A nanobody against a cyanobacterial ComFB family protein

The surface that this nanobody covered on its target, a late competence development ComFB family protein from Cyanobacteriota, was formed by two helical stretches and their adjoining loops. Leucine, proline and tyrosine side chains made up a nonpolar patch, with lysine, asparagine and glutamine alongside it. Every structure and binding outcome described here came from computation, and none from measurement.

Target sequence: MDLYLNALESLVAQEVERQLQNLPPALVAYINSAQAIAYALNRLPPLYATSEEGWNKQQQKAKTQLAQQIESAVKSGLNAVLQNPLKPSTPLQLPPQTAEKYDRQILVNCPQYASVQLWP

Starting nanobody sequence: EVQLVESGGGLVQAGGSLRLSCVASGIISPDNAMAWYRQPPGNERDWVATIFGGSTLYADSVKGRFTVSRDNAKNTLYLQMNSLEPEDTATYYCWDFLLDIWGQGTLVTVSS

Co-folded model of the target and the binder:
């Protein structure tokens, strides 16, 4: 099965990091970045791609057409996490069988693509 | 349009106390993270305190002397400042994280 990625994941993560830089470090320690990223992604349109060309086009589209939506969704996600900081939780782990399946379909020019998030 | 208006600043002797207020003129979610910052004369704005999710955090320089609180019924954020020192002299600003808005500031001057 060919690899598929949501082109927004990296852009949302970058925006989370950008907004965290404006906060005091003591407050940042109370924020789980993965929770804020997931919150924002769930409130943005999915932009999946299956090719390098498609991924690049979706990234450019997101940067030019969704920048304010990404910024707003990230701001809302950070605020939501701050309302319930640092709840105990078990981090997600990729299942071994699923990771093996995706390893056999690694893109040619991506040697660190041994496994990827298989489902949203 | 939501605006934040600080008040309660003034001149106080070292060792004294002041309470700053920040009143929102529009609807603000009672759960938003809100903060106090201060800008000493000729210097950059420094974080003072944040209230979020039923919790509070303070800069090391003010721990034990300053207390942030809010009254959601009055749309008001407070900063109680005790044991004031000349180094606390600054314009104090309140800030709402979600709306990313600042008040105009209120000047606190602490004299020896």

Residues are numbered sequentially along each chain, without an antibody numbering scheme. In the starting model, the binder's CDR1 lay against target N79, L82 and Q83, and its CDR2 covered target A26, L27, Y30, L82 and P85. CDR3 reached target L23, K75, L78, N79 and L82, while framework residue W47 rested on target P24 and A26. Each mutant was built from, and compared with, the best design up to that point, called the parent.

The first replacement was S55->R in CDR2, where the serine had made no consistent contact with the target. When S55->R was modeled, the complex was stabilized, and the mutant became the parent. The arginine lay against target Y30. Its long side chain could span a gap that serine could not, and arginine generally pairs well with aromatic rings, so added reach probably explained the gain. The improvement came even though the salt bridge between binder D100 and target K75 disappeared.

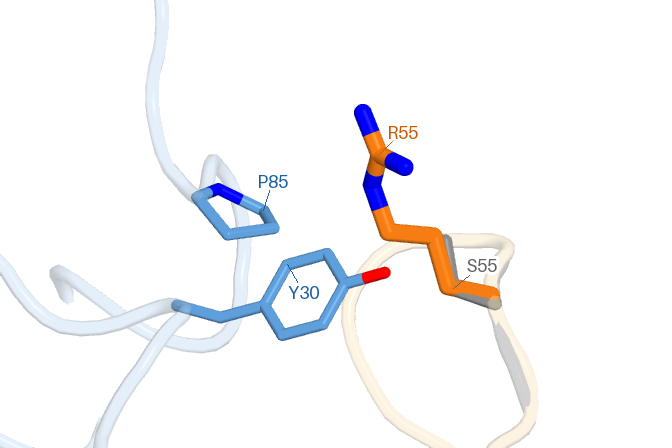
S55->R with target Y30 and P85, the old side chain in gray, the new one in orange and target residues in blue. Only one of the repeated predictions is pictured each time, with dashes for its possible hydrogen bonds; the text goes by what most predictions agree on, which may be fewer bonds.

The replacement F52->Y added a hydroxyl to a CDR2 ring that sat among target L27, Y30, L82 and P85. The substitution was predicted to reduce affinity for the target sharply, and the parent was retained. The mutant could not be placed on the target with confidence, so there were no new contacts to interpret. Plausibly, these largely nonpolar surroundings offered the hydroxyl neither room nor a partner to make up for the water it would shed.

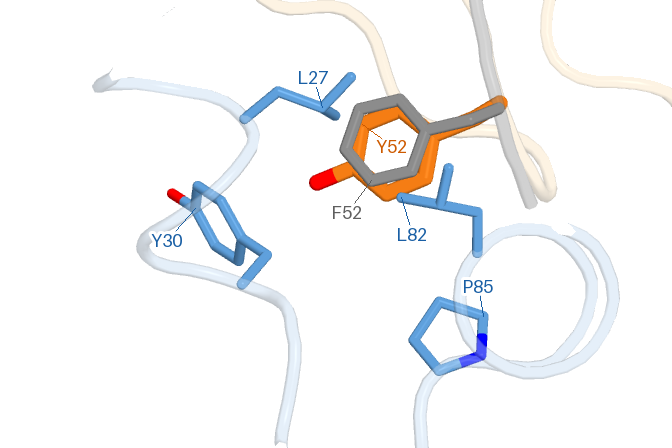
F52->Y with target L27, Y30, L82 and P85.

In CDR3, L98->Y exchanged a leucine that leaned on target K75 and N79. Where this replacement was made, the binder's predicted affinity was essentially preserved, and the parent kept its leucine. The tyrosine retained those neighbors and also reached target S76. The position evidently had space for a ring, but covering more of this polar surface seemed to earn little.

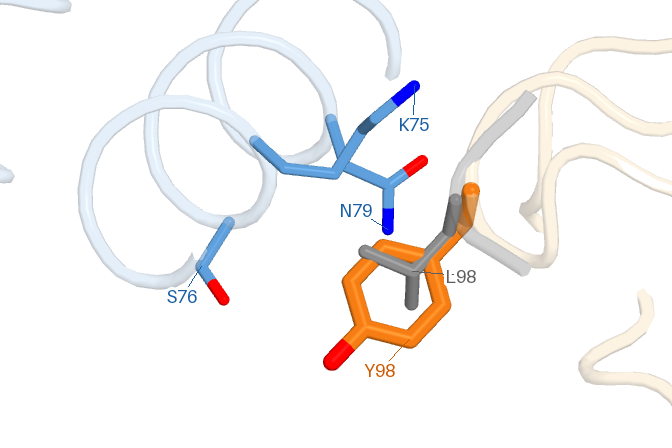
L98->Y with target K75, S76 and N79.

The next mutant carried L57->W in CDR2, where the leucine fitted against target A26, L27 and Y30. This replacement likely made the nanobody a far looser binder than the parent, and it was dropped. No reliable model of the complex emerged. Tryptophan is nonpolar but broad and rigid, and it may have been too large to lie against this helix while the rest of CDR2 stayed seated.

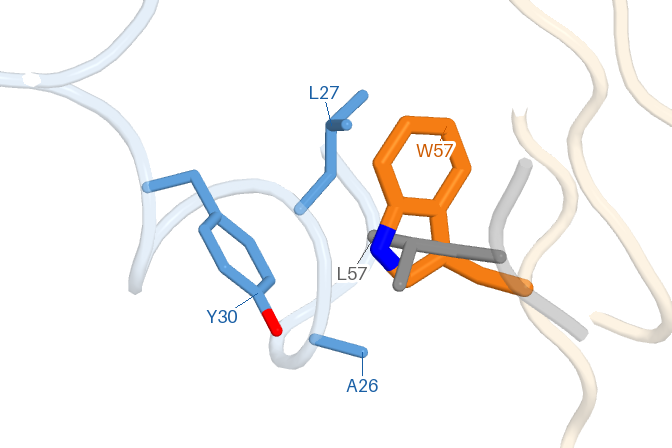
L57->W with target A26, L27 and Y30.

One mutant combined A33->T in CDR1 with L98->V in CDR3. The alanine had touched target L82, and the leucine target K75 and N79. Following these replacements, the binder was predicted to bind more strongly, and both entered the new parent. T33 stayed on target L82 and hydrogen bonded to target N79 through both backbone and side chain, while V98 touched only N79. Binder D31 gained backbone hydrogen bonds to target N79 and Q83, and the salt bridge from binder D100 to target K75 returned. In exchange, binder N32 lost its bond to target N79, F52 left target P85, and F97 lost a backbone bond to target K75. Threonine, with a hydroxyl and a methyl, looked well matched to adjacent asparagine and leucine, but the credit could not be divided between the replacements.

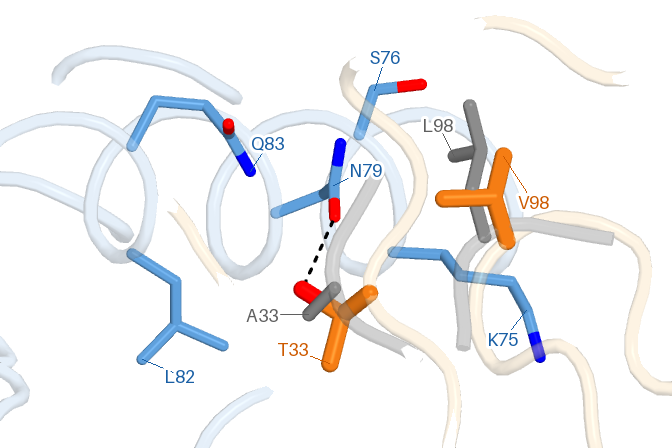
A33->T and L98->V with target K75, S76, N79, L82 and Q83.

G53->T in CDR2 was paired with V98->N in CDR3. The glycine had only grazed target L82 and Q83, and the valine had rested on target N79. When the pair was modeled, the complex was greatly destabilized, so neither was kept. T53 lay against target Q83 and hydrogen bonded to its backbone, N98 remained on target N79, and binder F97 regained its backbone bond to target K75. However, binder D31 and T33 lost their backbone bonds to N79, and R55 lost a contact with target P85 that it had made in the parent. A side chain at position 53 may have nudged CDR1 out of place, although the asparagine could also have been responsible.

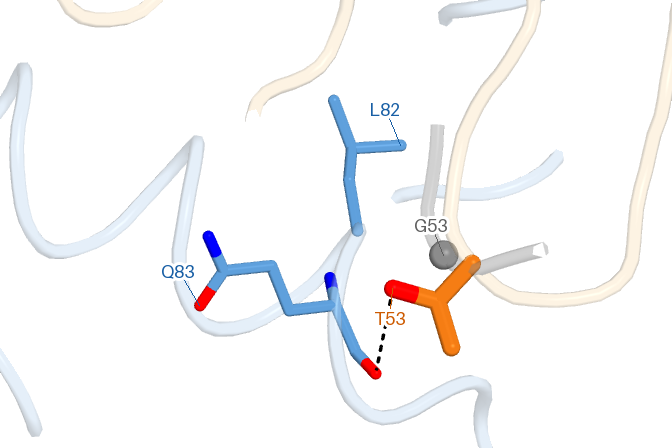
G53->T with target L82 and Q83.

V98->T, made alone, exchanged a methyl for a hydroxyl in the CDR3 valine that touched target N79. The substitution reduced computed affinity for the target, and the valine stayed. T98 kept the contact and added a hydrogen bond to N79, and binder F97 again formed its backbone bond to target K75. These contacts did not explain the loss. A new hydrogen bond does not always repay the cost of taking a polar group out of water.

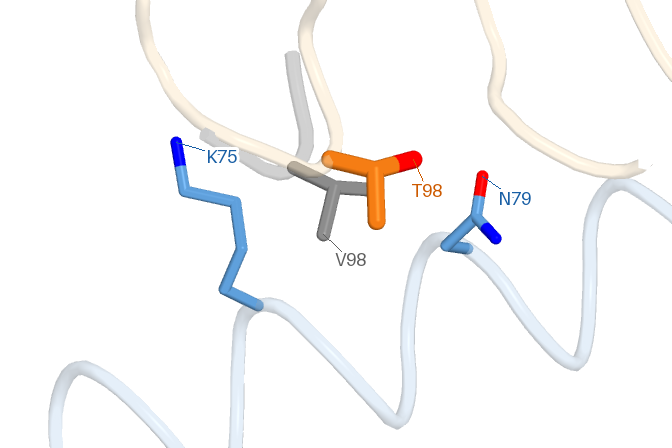
V98->T with target K75 and N79.

Another mutant joined R55->F in CDR2 to F97->S in CDR3. The arginine had lain on target Y30 and P85, and the phenylalanine on target L23, K75 and L78. Where both replacements were made, predicted affinity fell steeply, and the parent stood. F55 touched target P85 and L86 but not Y30, and binder F52 returned to P85. S97 gave up the ring's packing for a hydrogen bond to target N79. Meanwhile the backbone bonds from binder D31 and T33 to the target vanished. Stripping nonpolar bulk from position 97 was a plausible cause, but it could not be separated from the change at 55.

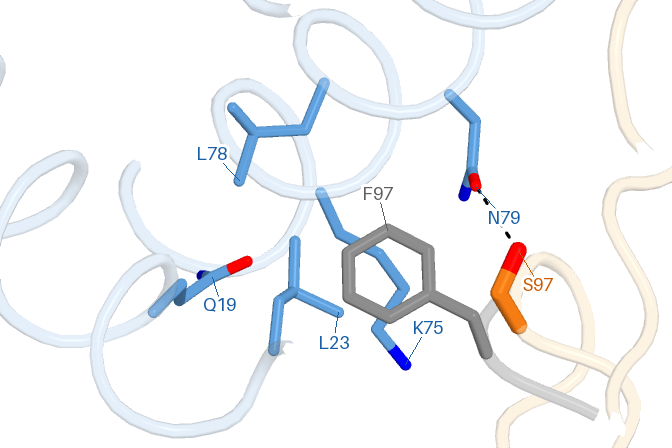
F97->S with target Q19, L23, K75, L78 and N79.

N32->D placed a negative charge in CDR1, at an asparagine that by now only skimmed target N79. The replacement likely left the nanobody neither a tighter nor a looser binder, and it was not adopted. The aspartate made the same marginal contact, suggesting that this side chain contributed little to the interface in either form.

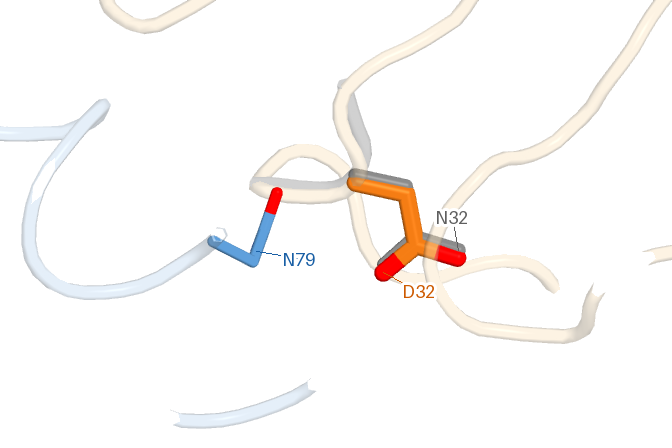
N32->D with target N79.

F97->R introduced a positive charge where the CDR3 ring met target L23, K75 and L78. Following this replacement, the binder was expected to bind much more weakly, and the parent was unchanged. The arginine hydrogen bonded to target Q19 and kept none of the former packing. A charged group was probably a poor fit beside leucines and a lysine of like charge, so the side chain that had helped at position 55 did not transfer to this site.

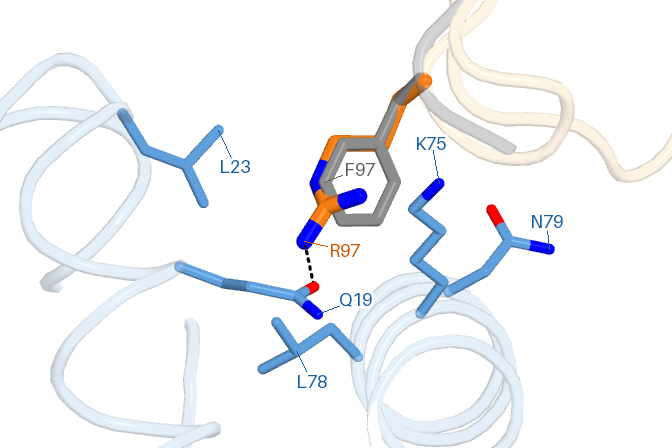
F97->R with target Q19, L23, K75, L78 and N79.

T33->N in CDR1 and G53->R in CDR2 were then made together. The threonine had hydrogen bonded to target N79 and touched L82, while the glycine lay at the fringe of target L82 and Q83. When this mutant was modeled, the complex was severely destabilized, and both replacements were discarded. Its position on the target was too uncertain to assign contacts. Crowding by the arginine or loss of the threonine's fit could each have been to blame.

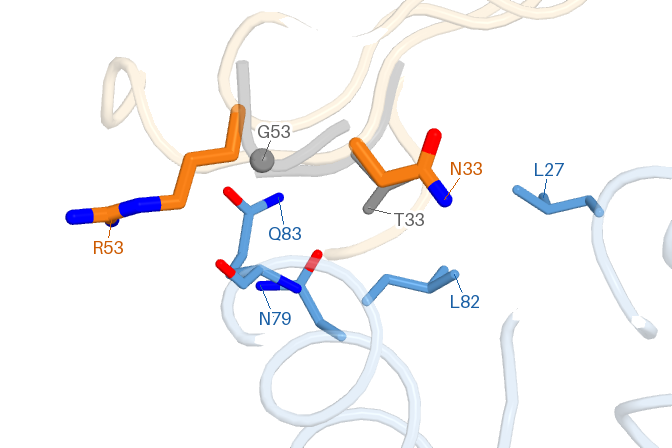
T33->N and G53->R with target L27, N79, L82 and Q83.

L57->V shortened the CDR2 leucine that covered target A26, L27 and Y30. The substitution was approximately neutral with respect to predicted affinity, and leucine remained in the parent. The valine touched only Y30, while binder G53 gained a backbone hydrogen bond to target Q83, which may have offset the lost packing. Taken with the tryptophan mutant, this suggested that position 57 tolerated a smaller side chain more readily than a much larger one.

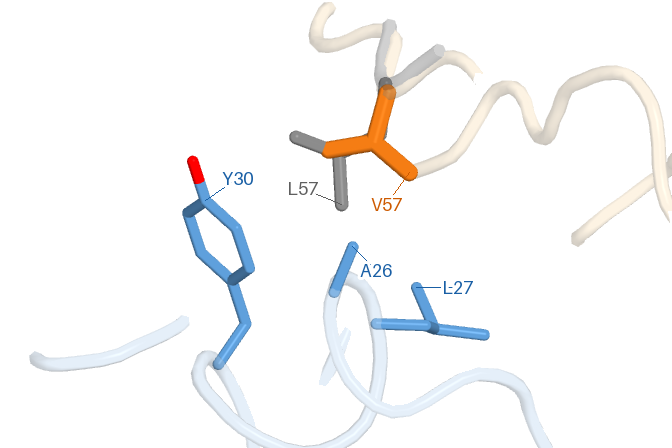
L57->V with target A26, L27 and Y30.

F97->L put an aliphatic side chain in place of the CDR3 ring on target L23, K75 and L78. Where this replacement was made, predicted affinity climbed, and the mutant became the parent. The leucine kept a steady contact only with K75, so the contacts alone did not account for the gain. Unlike serine or arginine, leucine preserved the nonpolar character of the position, and its smaller size may have let the loop settle more comfortably.

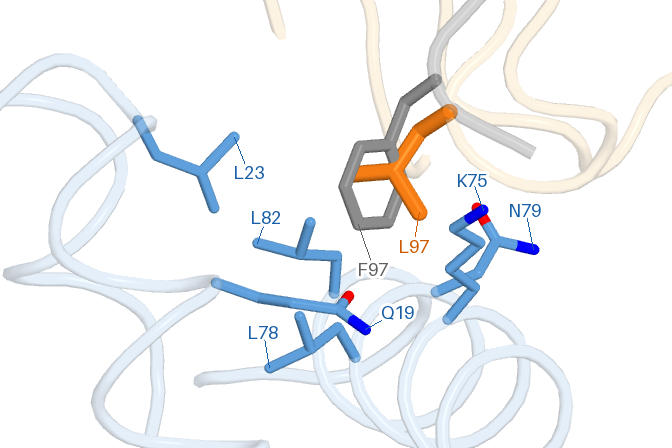
F97->L with target Q19, L23, K75, L78, N79 and L82.

The next mutant contained F52->I in CDR2 and D100->Q in CDR3. The phenylalanine had packed against target L27, Y30 and L82. The aspartate had formed a salt bridge with target K75, while lying near the like charge of target E71. Together the replacements likely made a much looser binder than the parent, and they were set aside. I52 touched target L27, L82 and Q83 but not Y30, and Q100 touched K75 without a salt bridge. Binder R55 also left Y30, and L57 left target A26 and L27. New contacts from binder Y37 to target P24, R55 to the backbone of target L82, and L97 to target N79 did not compensate. The ring may have organized CDR2 around Y30, although losing the charge pair could also have mattered.

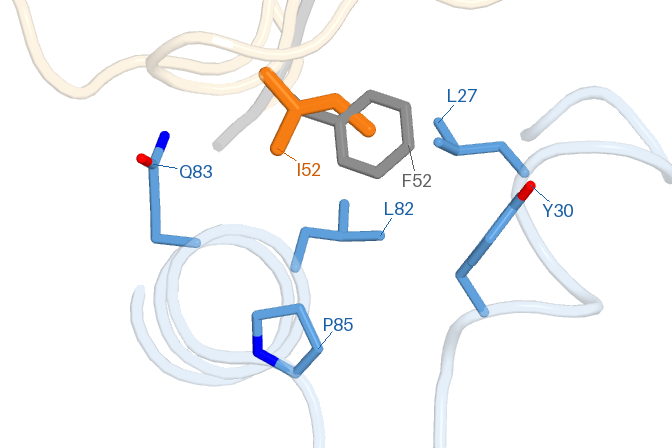
F52->I with target L27, Y30, L82, Q83 and P85.

T33->N was also combined with R55->S. In the parent, the CDR1 threonine engaged target N79 and L82, and the CDR2 arginine target Y30 and P85. Following these replacements, the binder was computed to bind far more weakly, and the parent was retained. N33 hydrogen bonded to the side chain and backbone of N79 and touched target L82 and Q83, but S55 found no lasting partner. Binder D31 lost its backbone bond to N79 and its packing on Q83, and L97 traded its contact with target K75 for a backbone bond to N79. Undoing the earlier gain at position 55 probably contributed, leaving the asparagine's share uncertain.

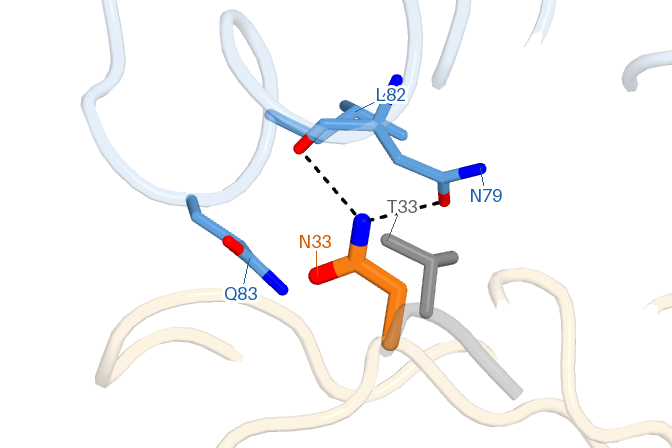
T33->N with target N79, L82 and Q83.

T33->L in CDR1 was made together with L97->F in CDR3. The threonine had bonded to target N79 beside L82, and the leucine had rested on target K75. When this pair was modeled, the complex was destabilized, and neither replacement was carried forward. L33 kept the backbone bond to N79, lacked the side-chain bond, and touched target L27 instead of L82. F97 recovered the packing on target L23, K75 and L78. Since phenylalanine had already ranked below leucine there, the reversion might have explained the decline without any penalty from L33.

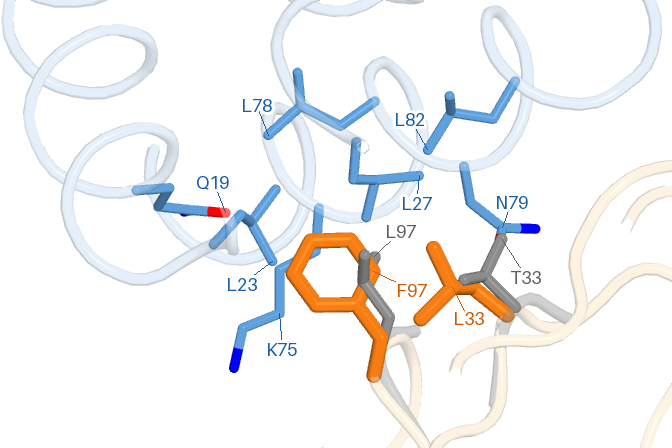
L97->F and T33->L with target Q19, L23, L27, K75, L78, N79 and L82.

The best design overall was therefore the F97->L mutant, which also carried A33->T, S55->R and L98->V. Its interface was modeled with confidence, and it was predicted to bind far better than the starting nanobody.

Final nanobody sequence: EVQLVESGGGLVQAGGSLRLSCVASGIISPDNTMAWYRQPPGNERDWVATIFGGRTLYADSVKGRFTVSRDNAKNTLYLQMNSLEPEDTATYYCWDLVLDIWGQGTLVTVSS

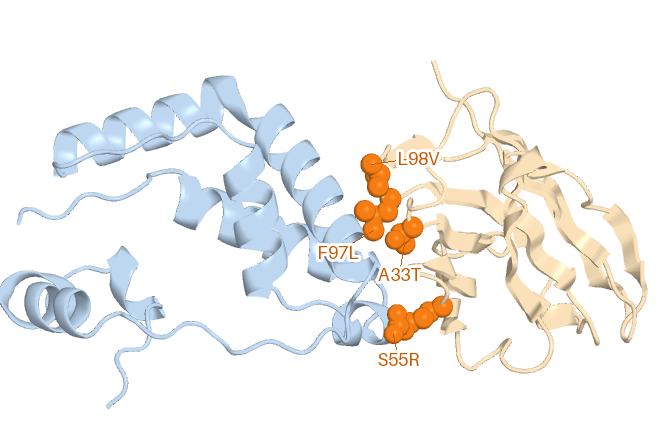
The whole final complex, with the target in pale blue, the binder in pale orange and the side chains that differ from the start as orange spheres.

For this target, the predictions favored closely fitted coverage of the patch around L27, Y30 and L82. The binder supplied it with phenylalanine at 52, a modest aliphatic residue at 57 and arginine reaching Y30 and P85 from 55. Binder W47, T50 and W95, which were never varied, covered target P24, A26, L27 and L23. On the polar side, the best models had binder D31 and a threonine at 33 hydrogen bonding to target N79, leucine at 97 and aspartate at 100 against target K75, and valine at 98 beside N79.

The predictions disfavored tyrosine at binder position 52, tryptophan at 57, arginine at 97 and threonine at 98. Serine at 97, asparagine at 33 and replacements of G53 also called for caution, although they were seen only in combination with other changes. Throughout, side chains that suited the size and polarity of their site fared better in the models than those that simply added a contact or a hydrogen bond.